A nanobody against a bacterial cupin domain

The binder covers a patch of β-strands and adjoining loops on a bacterial cupin domain-containing protein. The surface is largely polar and rich in lysine, with isoleucine and threonine side chains offering some nonpolar area. All structures and effects described here come from computation, and none from experiment.

Target sequence: MIDHEENIKSIELRGDSLKNIKKQILIGPKDGFNGYMRMFTIGENGYTPYHTHDWYHVNYVTEGKGILRLGETENKLEKGSIAYVSPGMKHQFINTGKGDLKLLCLVPEKGDSY

Starting nanobody (VHH) sequence: QVQLVETGGGLVQPGGSLRLSCTASGFLSSDDYVTWYRQAPGKQRELVAVINNGDGHANYTDSVRGRFTISRDNTKNMVYLQMNSLKPEDTAVYYCNVVGKNSWGQGTQVTVSS

Computed backbone of the complex, before any changes:
Amino acid sequence: MIDHEENIKSIELRGDSLKNIKKQILIGPKDGFNGYMRMFTIGENGYTPYHTHDWYHVNYVTEGKGILRLGETENKLEKGSIAYVSPGMKHQFINTGKGDLKLLCLVPEKGDSY
Amino acid sequence: QVQLVETGGGLVQPGGSLRLSCTASGFLSSDDYVTWYRQAPGKQRELVAVINNGDGHANYTDSVRGRFTISRDNTKNMVYLQMNSLKPEDTAVYYCNVVGKNSWGQGTQVTVSS
């Protein structure tokens, strides 16, 4: 399989603990992958929940600038930033720049619950 | 090493104003972000505002948007948090930090009470 992110449907995420987030499922089990490769687009002033979950995710920042909160630390994000968020680690992605903060998010199959 | 000192906290009536100051003892580059957090008793430290030291672009959590303004004065190596229309829910210890440095100080107490 080969495709382009422009051809993949974006879904706007909604909730009280997040803001201005769109998700695309780029590759998943239907393609033979044991997990999901997702793109998150966090618009200006946007953020993910500050939360925990019982699965890991791997992130790669493709565009923009921001902050990753990991527990009590703050970490700068920019294009090319990589992160491994272990199960149970409290974390939050925050867009602090102009324009979009875009990041790949790889999770195991159980991790695509939003 | 960058060290940060918070000042300007105090007791204020609901609807009042306070201006917090964050004084940096080290060099802040145009790539640095400065954040304000707050922690109420029995609660986790929550993000309040962030500013890009280079271009002054600012972001806020929804609960303070429109009431609080973060700003900088690079000639004095200072970041400010102007807090207007204060509510009892804003009662907390306020901390500033430089993203990536994670040198949390003692903070400054803000108490909003009649």

Residues are numbered sequentially along each chain, without an antibody numbering scheme. At the start, the binder's CDR3 lies along the target strand from Thr73 to Lys76, CDR1 reaches target Glu74, Lys76 and Thr96, and CDR2 meets the target loop from Thr96 to Lys98. Framework residues add contacts with target Lys19, Arg69 and Lys90, among others. Each mutant is made from the best design so far, called the parent, and compared with it.

Mutant 1. Change: serine in place of binder Asp32 and threonine in place of Asn102. Predicted verdict: strongly destabilizing for binding. In the parent, Asp32 of CDR1 only grazes target Lys76, while Asn102 of CDR3 rests on target Thr73 and hydrogen-bonds to the Glu74 backbone. The mutant yields no reliable model of the complex. A shorter, branched threonine may miss that backbone, but the two mutations cannot be separated.

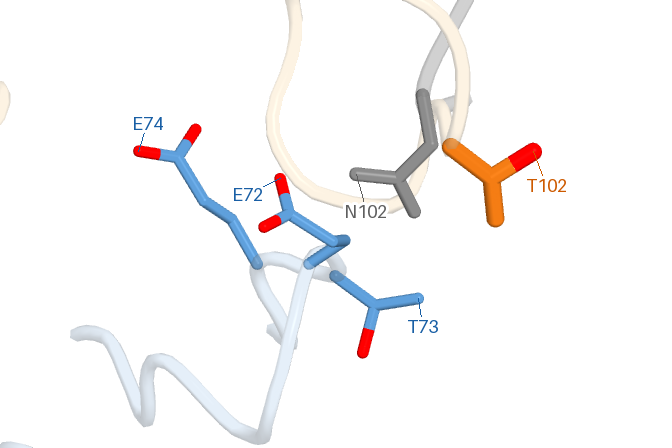
Threonine (new, orange) in place of binder Asn102 (old, gray), with target Glu72, Thr73 and Glu74 in blue. The close-ups each come from a single predicted structure, whose polar contacts are dashed; some don't hold up in repeat predictions, and the text doesn't count them.

Mutant 2. With tyrosine in place of binder Asn102, the complex is predicted to be far less stable. The mutant cannot be placed on the target with confidence, and this time a single mutation is responsible. The small amide of asparagine probably suits the edge of the target strand, bonding to the Glu74 backbone in a way that a bulky ring cannot copy.

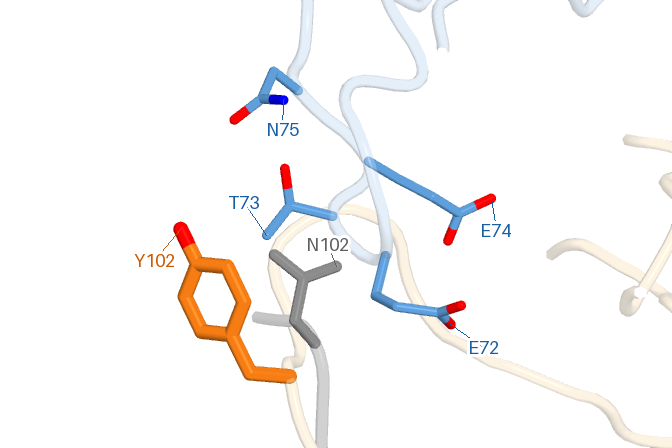
Tyrosine in place of binder Asn102, beside target Glu72 to Asn75.

Mutant 3. Think of valine in place of binder Asp31, together with arginine in place of Tyr33, as a large predicted downgrade to binding. In the parent's CDR1, Asp31 hydrogen-bonds through its backbone to target Lys76, and Tyr33 leans on target Thr96. No dependable binding arrangement emerges for the mutant. Removing a negative charge and adding a positive one near target Lys65 and Lys76 may be unfavorable, though neither mutation is tested alone.

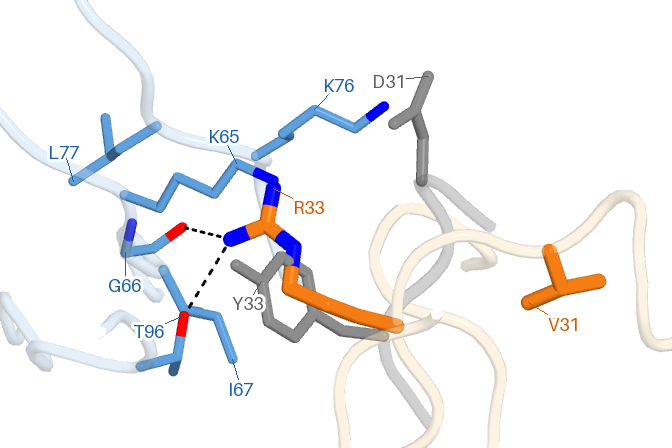
Valine in place of binder Asp31 and arginine in place of Tyr33, near target Lys65, Ile67, Lys76 and Thr96.

Mutant 4. Change: methionine in place of binder Tyr33. Predicted verdict: stabilizing for binding. The tyrosine lies against target Thr96, whereas methionine settles against Lys76. Binder Asn52 gains a hydrogen bond to the Thr96 backbone, and binder Tyr37 loses one to target Arg69. A flexible, uncharged side chain plausibly fits the hydrocarbon stem of the lysine while leaving CDR2 room to approach. This mutant becomes the parent.

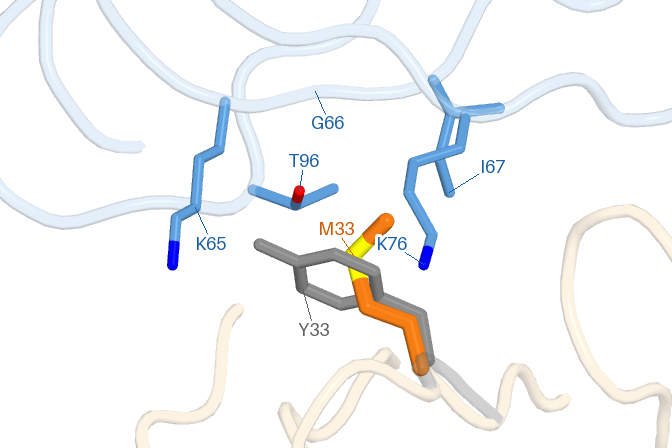
Methionine in place of binder Tyr33, among target Lys65, Ile67, Lys76 and Thr96.

Mutant 5. With histidine in place of binder Asn52 and isoleucine in place of Asn53, the modelled complex is more stable. His52 keeps the hydrogen bond to the target Thr96 backbone, adds another to that residue, and packs against both Thr96 and Lys65. Binder Met33 now also touches target Ile67. Position 53 has no lasting contact before or after, so the contacts point toward the histidine ring, which offers both a flat face and polar nitrogens, but its share is not isolated. Both CDR2 mutations are carried forward.

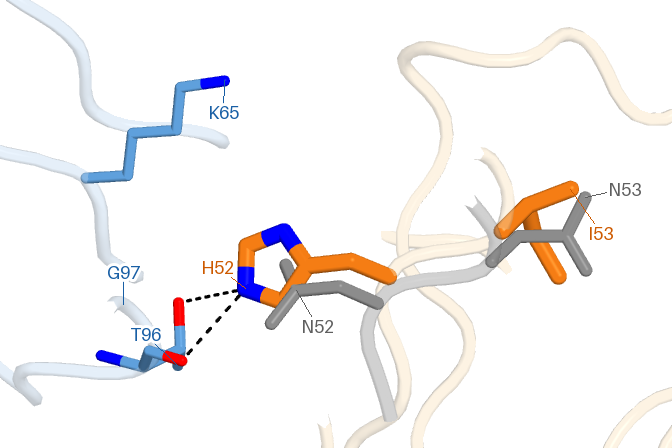
Histidine in place of binder Asn52 and isoleucine in place of Asn53, with target Lys65, Thr96 and Gly97.

Mutant 6. Arginine in place of binder Gly100 is a predicted downgrade to binding. This CDR3 glycine makes a backbone-to-backbone hydrogen bond with target Glu74. Arginine loses it and finds no persistent partner, despite the nearby acid. The loop may have difficulty accommodating a side chain here. The parent is unchanged.

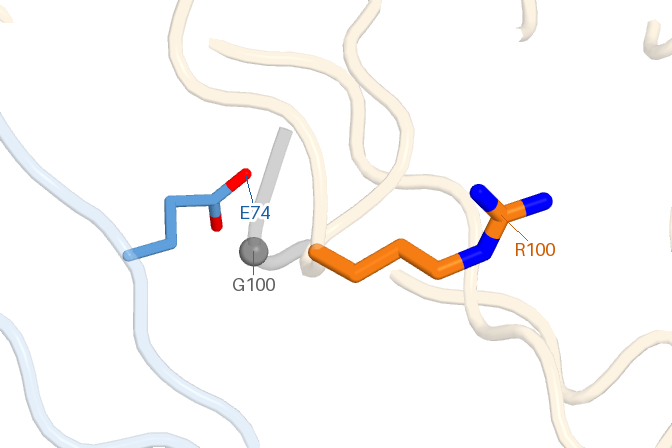
Arginine in place of binder Gly100, with target Glu74.

Mutant 7. Change: serine in place of binder Asp32 and glutamate in place of Asp55. Predicted verdict: strongly destabilizing for binding. Position 32 has no stable contact in either form. In CDR2, Asp55 just brushes target Lys98, while the longer glutamate forms a salt bridge with Lys65. That looks favorable, so the contacts do not explain the loss, and either mutation could be behind it.

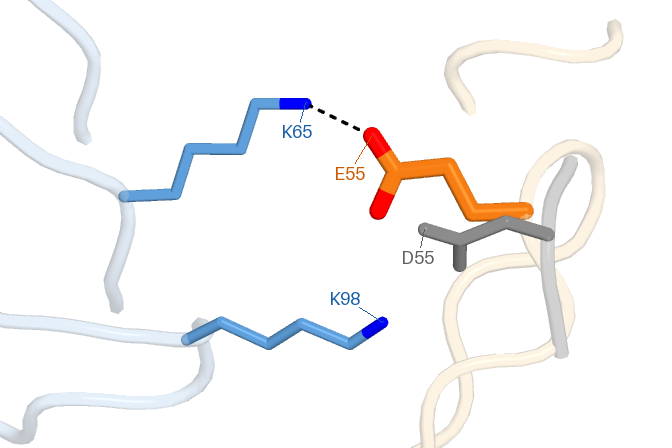
Glutamate in place of binder Asp55, with target Lys65 and Lys98.

Mutant 8. With leucine in place of binder Gly100, the complex is expected to be much less stable. Leucine presses against target Asn75 and Lys76, but the backbone bond to Glu74 disappears. Elsewhere, binder Tyr37 regains its bond to target Arg69 and binder Asn59 touches Thr96. These additions do not compensate, suggesting that the fit of CDR3 against the strand matters more than extra contact.

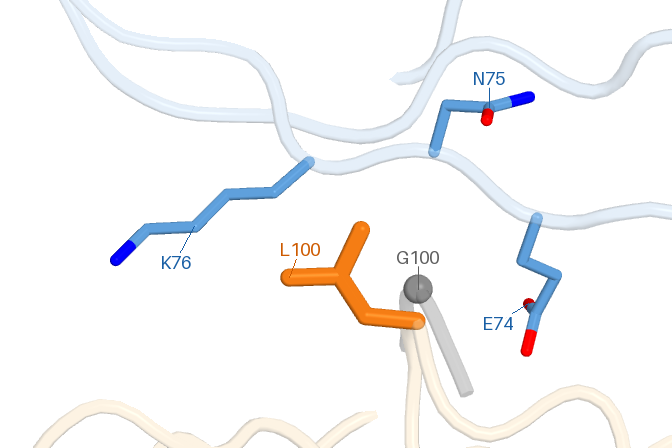
Leucine in place of binder Gly100, beside target Glu74, Asn75 and Lys76.

Mutant 9. Think of alanine in place of binder Val99 as a downgrade to predicted binding. The CDR3 valine nestles among target Ile67, Glu74, Asn75 and Lys76, and alanine reaches only Glu74. The two missing methyl groups probably leave this nonpolar spot underfilled.

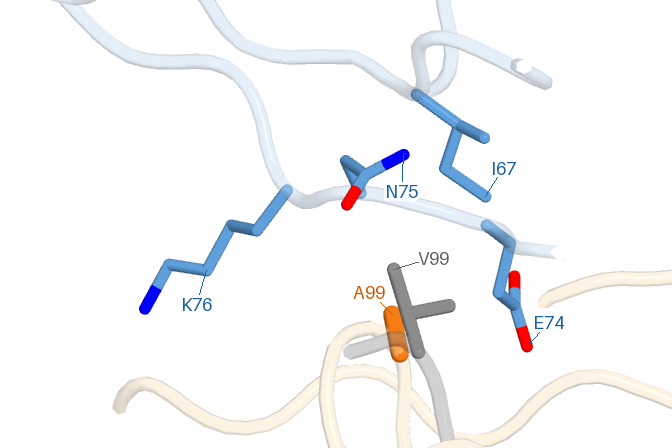
Alanine in place of binder Val99, with target Ile67, Glu74, Asn75 and Lys76.

Mutant 10. Change: asparagine in place of binder Val99. Predicted verdict: strongly destabilizing for binding. Where valine sits snugly against target Ile67 and the neighboring strand, asparagine gives no trustworthy complex. The two are similar in size, so the likely cost is burying a polar amide against hydrocarbon. Together with alanine, this suggests that the position needs both bulk and nonpolar character.

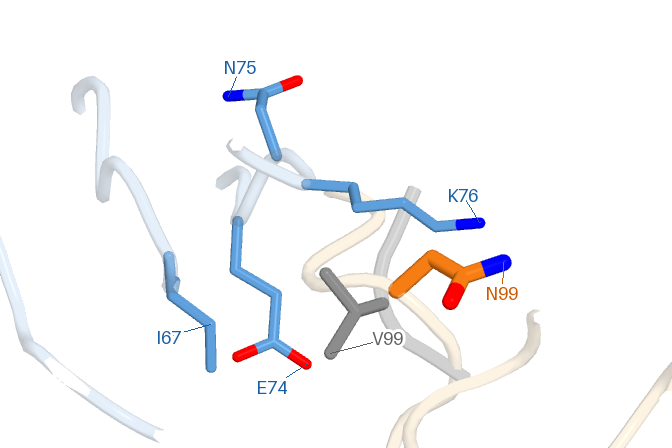
Asparagine in place of binder Val99, laid onto the parent's pose, with target Ile67, Glu74, Asn75 and Lys76.

Mutant 11. With glutamate in place of binder Asp55 and phenylalanine in place of Gly100, the predicted complex is far less stable. The parent's light touch on target Lys98 and backbone bond to Glu74 have no counterparts to inspect, because the mutant's placement is uncertain. Trouble from phenylalanine would match the earlier results at position 100, but Glu55 also appears in a poor mutant, so the cause stays open.

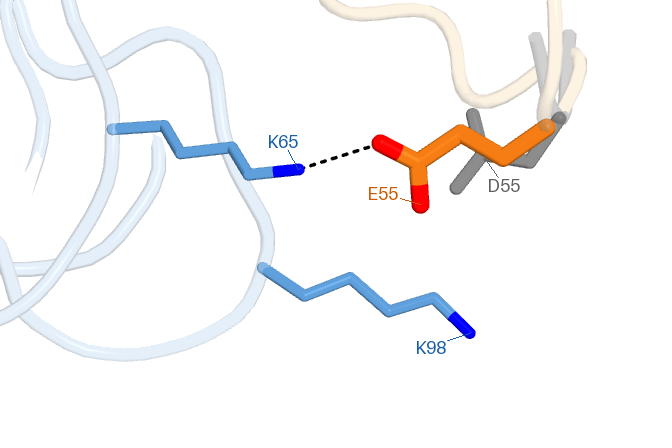
Glutamate in place of binder Asp55, shown with target Lys65 and Lys98.

Mutant 12. Leucine in place of binder Val50 counts as a predicted downgrade to binding. Both side chains rest on target Thr96 from CDR2, but the neighbors suffer. Binder Met33 loses target Ile67, and binder His52 loses its packing on Lys65 and one hydrogen bond to Thr96. The larger leucine seems to crowd a cluster that already fits closely.

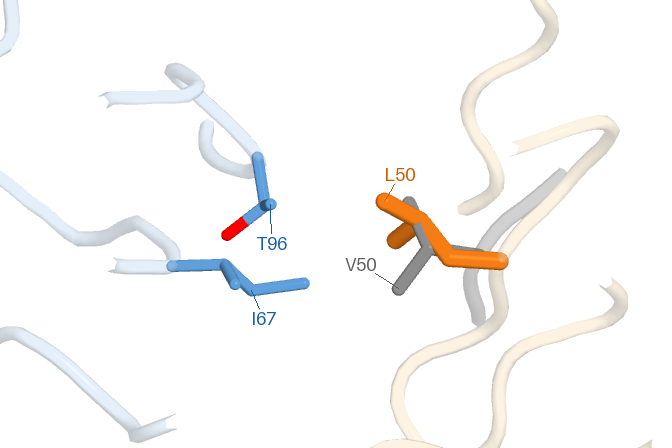
Leucine in place of binder Val50, with target Ile67 and Thr96.

Mutant 13. Change: lysine in place of binder Thr35. Predicted verdict: destabilizing for binding. The CDR1 threonine touches and hydrogen-bonds to target Glu74. Lysine makes a salt bridge instead, but binder Tyr37 and Asn97 both lose their hydrogen bonds to that glutamate, and Tyr37 no longer packs on it. New contacts from binder Arg45, His57 and Asn59 do not make up the difference. Glu74 appears better served by a set of neutral donors than by one long, charged partner.

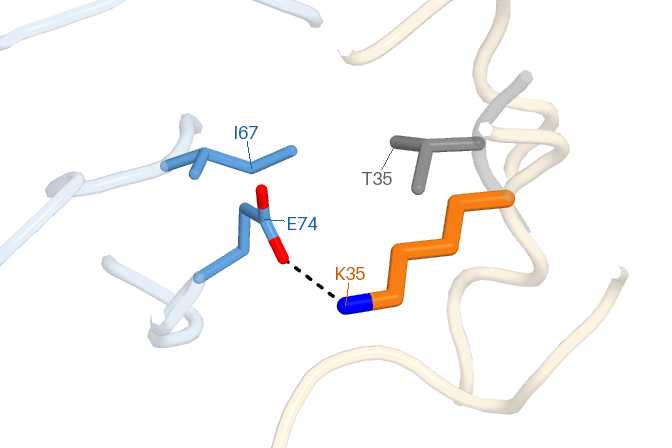
Lysine in place of binder Thr35, with target Ile67 and Glu74.

Mutant 14. With tyrosine in place of binder Gly100, the complex is computed to be much less stable. The backbone bond to target Glu74 survives, binder Tyr37 bonds to target Arg69, and binder Asn59 touches Thr96. The contacts therefore do not account for the drop, and losing the backbone bond cannot be the whole explanation at this position.

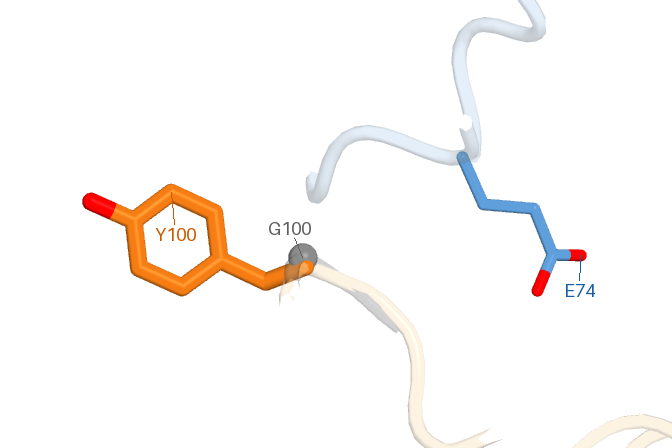
Tyrosine in place of binder Gly100, with target Glu74.

Mutant 15. Think of alanine in place of binder Gly100 as a downgrade to modelled binding. Alanine also preserves the backbone bond to target Glu74, yet even one methyl group carries a cost. Since every replacement tried here does worse, the loop may depend on a backbone shape or a close approach that glycine allows most easily.

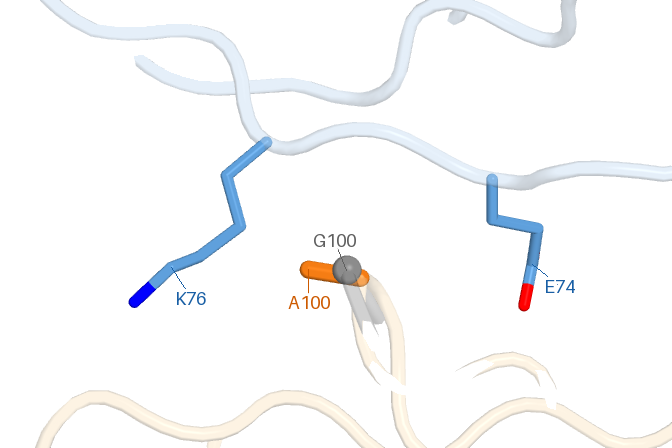
Alanine in place of binder Gly100, with target Glu74 and Lys76.

Mutant 16. Change: leucine in place of binder Ile53 and serine in place of His57. Predicted verdict: destabilizing for binding. Position 53 stays clear of the target either way. The His57 ring lies over target Gly97 and Lys98, contacts that the small serine gives up, and binder His52 loses touch with Lys65. Reduced cover on this loop is a plausible cause, though the mutations are not separated.

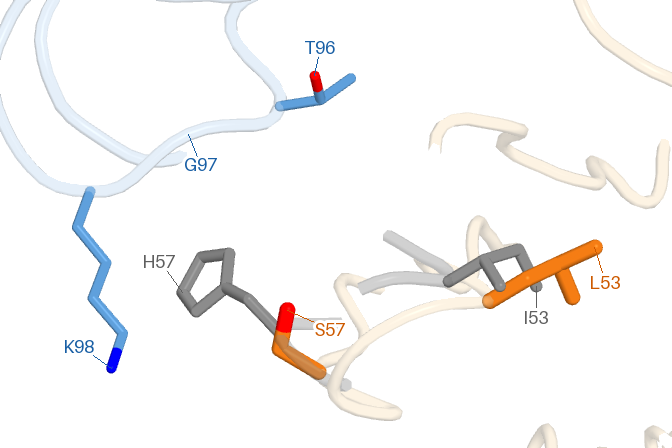
Leucine in place of binder Ile53 and serine in place of His57, with target Thr96, Gly97 and Lys98.

Mutant 17. With tyrosine in place of binder Asn59, the complex is predicted to be more stable. This CDR2 asparagine touches target Asn45 and hydrogen-bonds to the Asn95 backbone. Tyrosine gives up that bond but spreads across Asn45, Ile94 and Thr96. Covering this partly nonpolar surface with a broad ring is apparently worth more than the polar contact. The mutant becomes the parent.

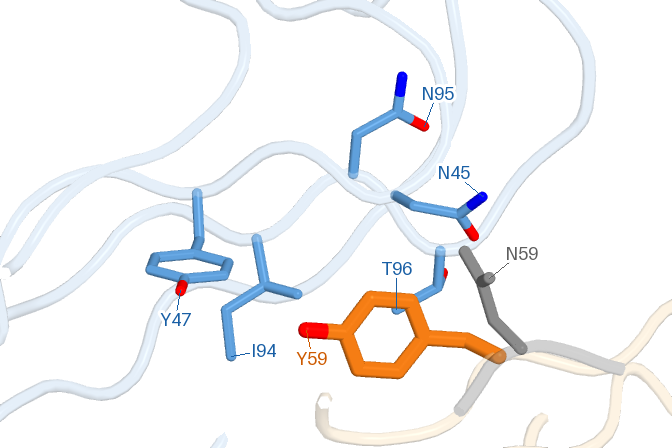
Tyrosine in place of binder Asn59, among target Asn45, Tyr47, Ile94, Asn95 and Thr96.

Mutant 18. Think of glutamine in place of binder Asp31 as roughly neutral for predicted binding. Both residues hydrogen-bond to target Lys76 through their backbone, which probably explains why the side chain and its charge make little difference. The parent keeps Asp31.

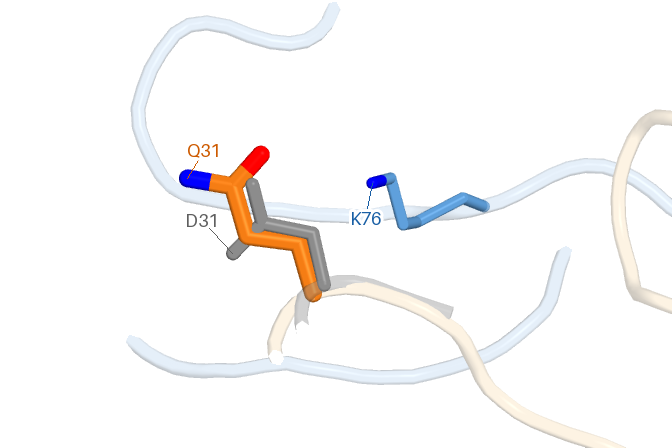
Glutamine in place of binder Asp31, with target Lys76.

The best design is mutant 17, which carries Met33, His52, Ile53 and Tyr59. Its interface is modelled with confidence, and its predicted binding is far better than that of the starting nanobody.

Final sequence: QVQLVETGGGLVQPGGSLRLSCTASGFLSSDDMVTWYRQAPGKQRELVAVIHIGDGHAYYTDSVRGRFTISRDNTKNMVYLQMNSLKPEDTAVYYCNVVGKNSWGQGTQVTVSS

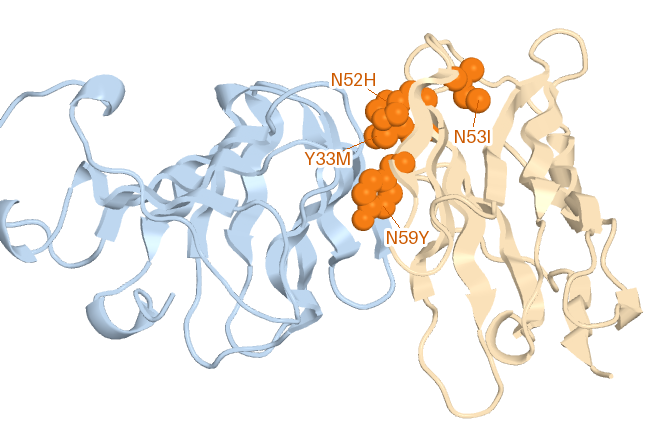
The final complex, with the target in pale blue, the binder in pale orange and the side chains that differ from the start as orange spheres.

The predictions favor a binder that holds two neighboring parts of this target. The first is the strand around target Glu74, which is gripped by neutral hydrogen-bond donors at binder Thr35, Tyr37 and Asn97. Along it, CDR3 does best with a compact nonpolar valine at 99, glycine at 100 and a small amide at 102. The second runs from target Ile67 to Ile94 and the Thr96 loop. Here the favored binder has a flexible methionine at 33, a small valine at 50, histidines at 52 and 57 that both pack and hydrogen-bond, and a broad tyrosine at 59. Evidence for the histidines comes from paired mutations. Position 31 works through its backbone and accepts glutamine as well as aspartate.

The predictions argue against a side chain at binder position 100, a smaller or polar residue at 99, added bulk at 50 or 102, and lysine at 35. On this charged surface, a new salt bridge is no guarantee of better predicted binding, and the gains come with uncharged side chains that add packing while leaving the hydrogen bonds around target Glu74 intact.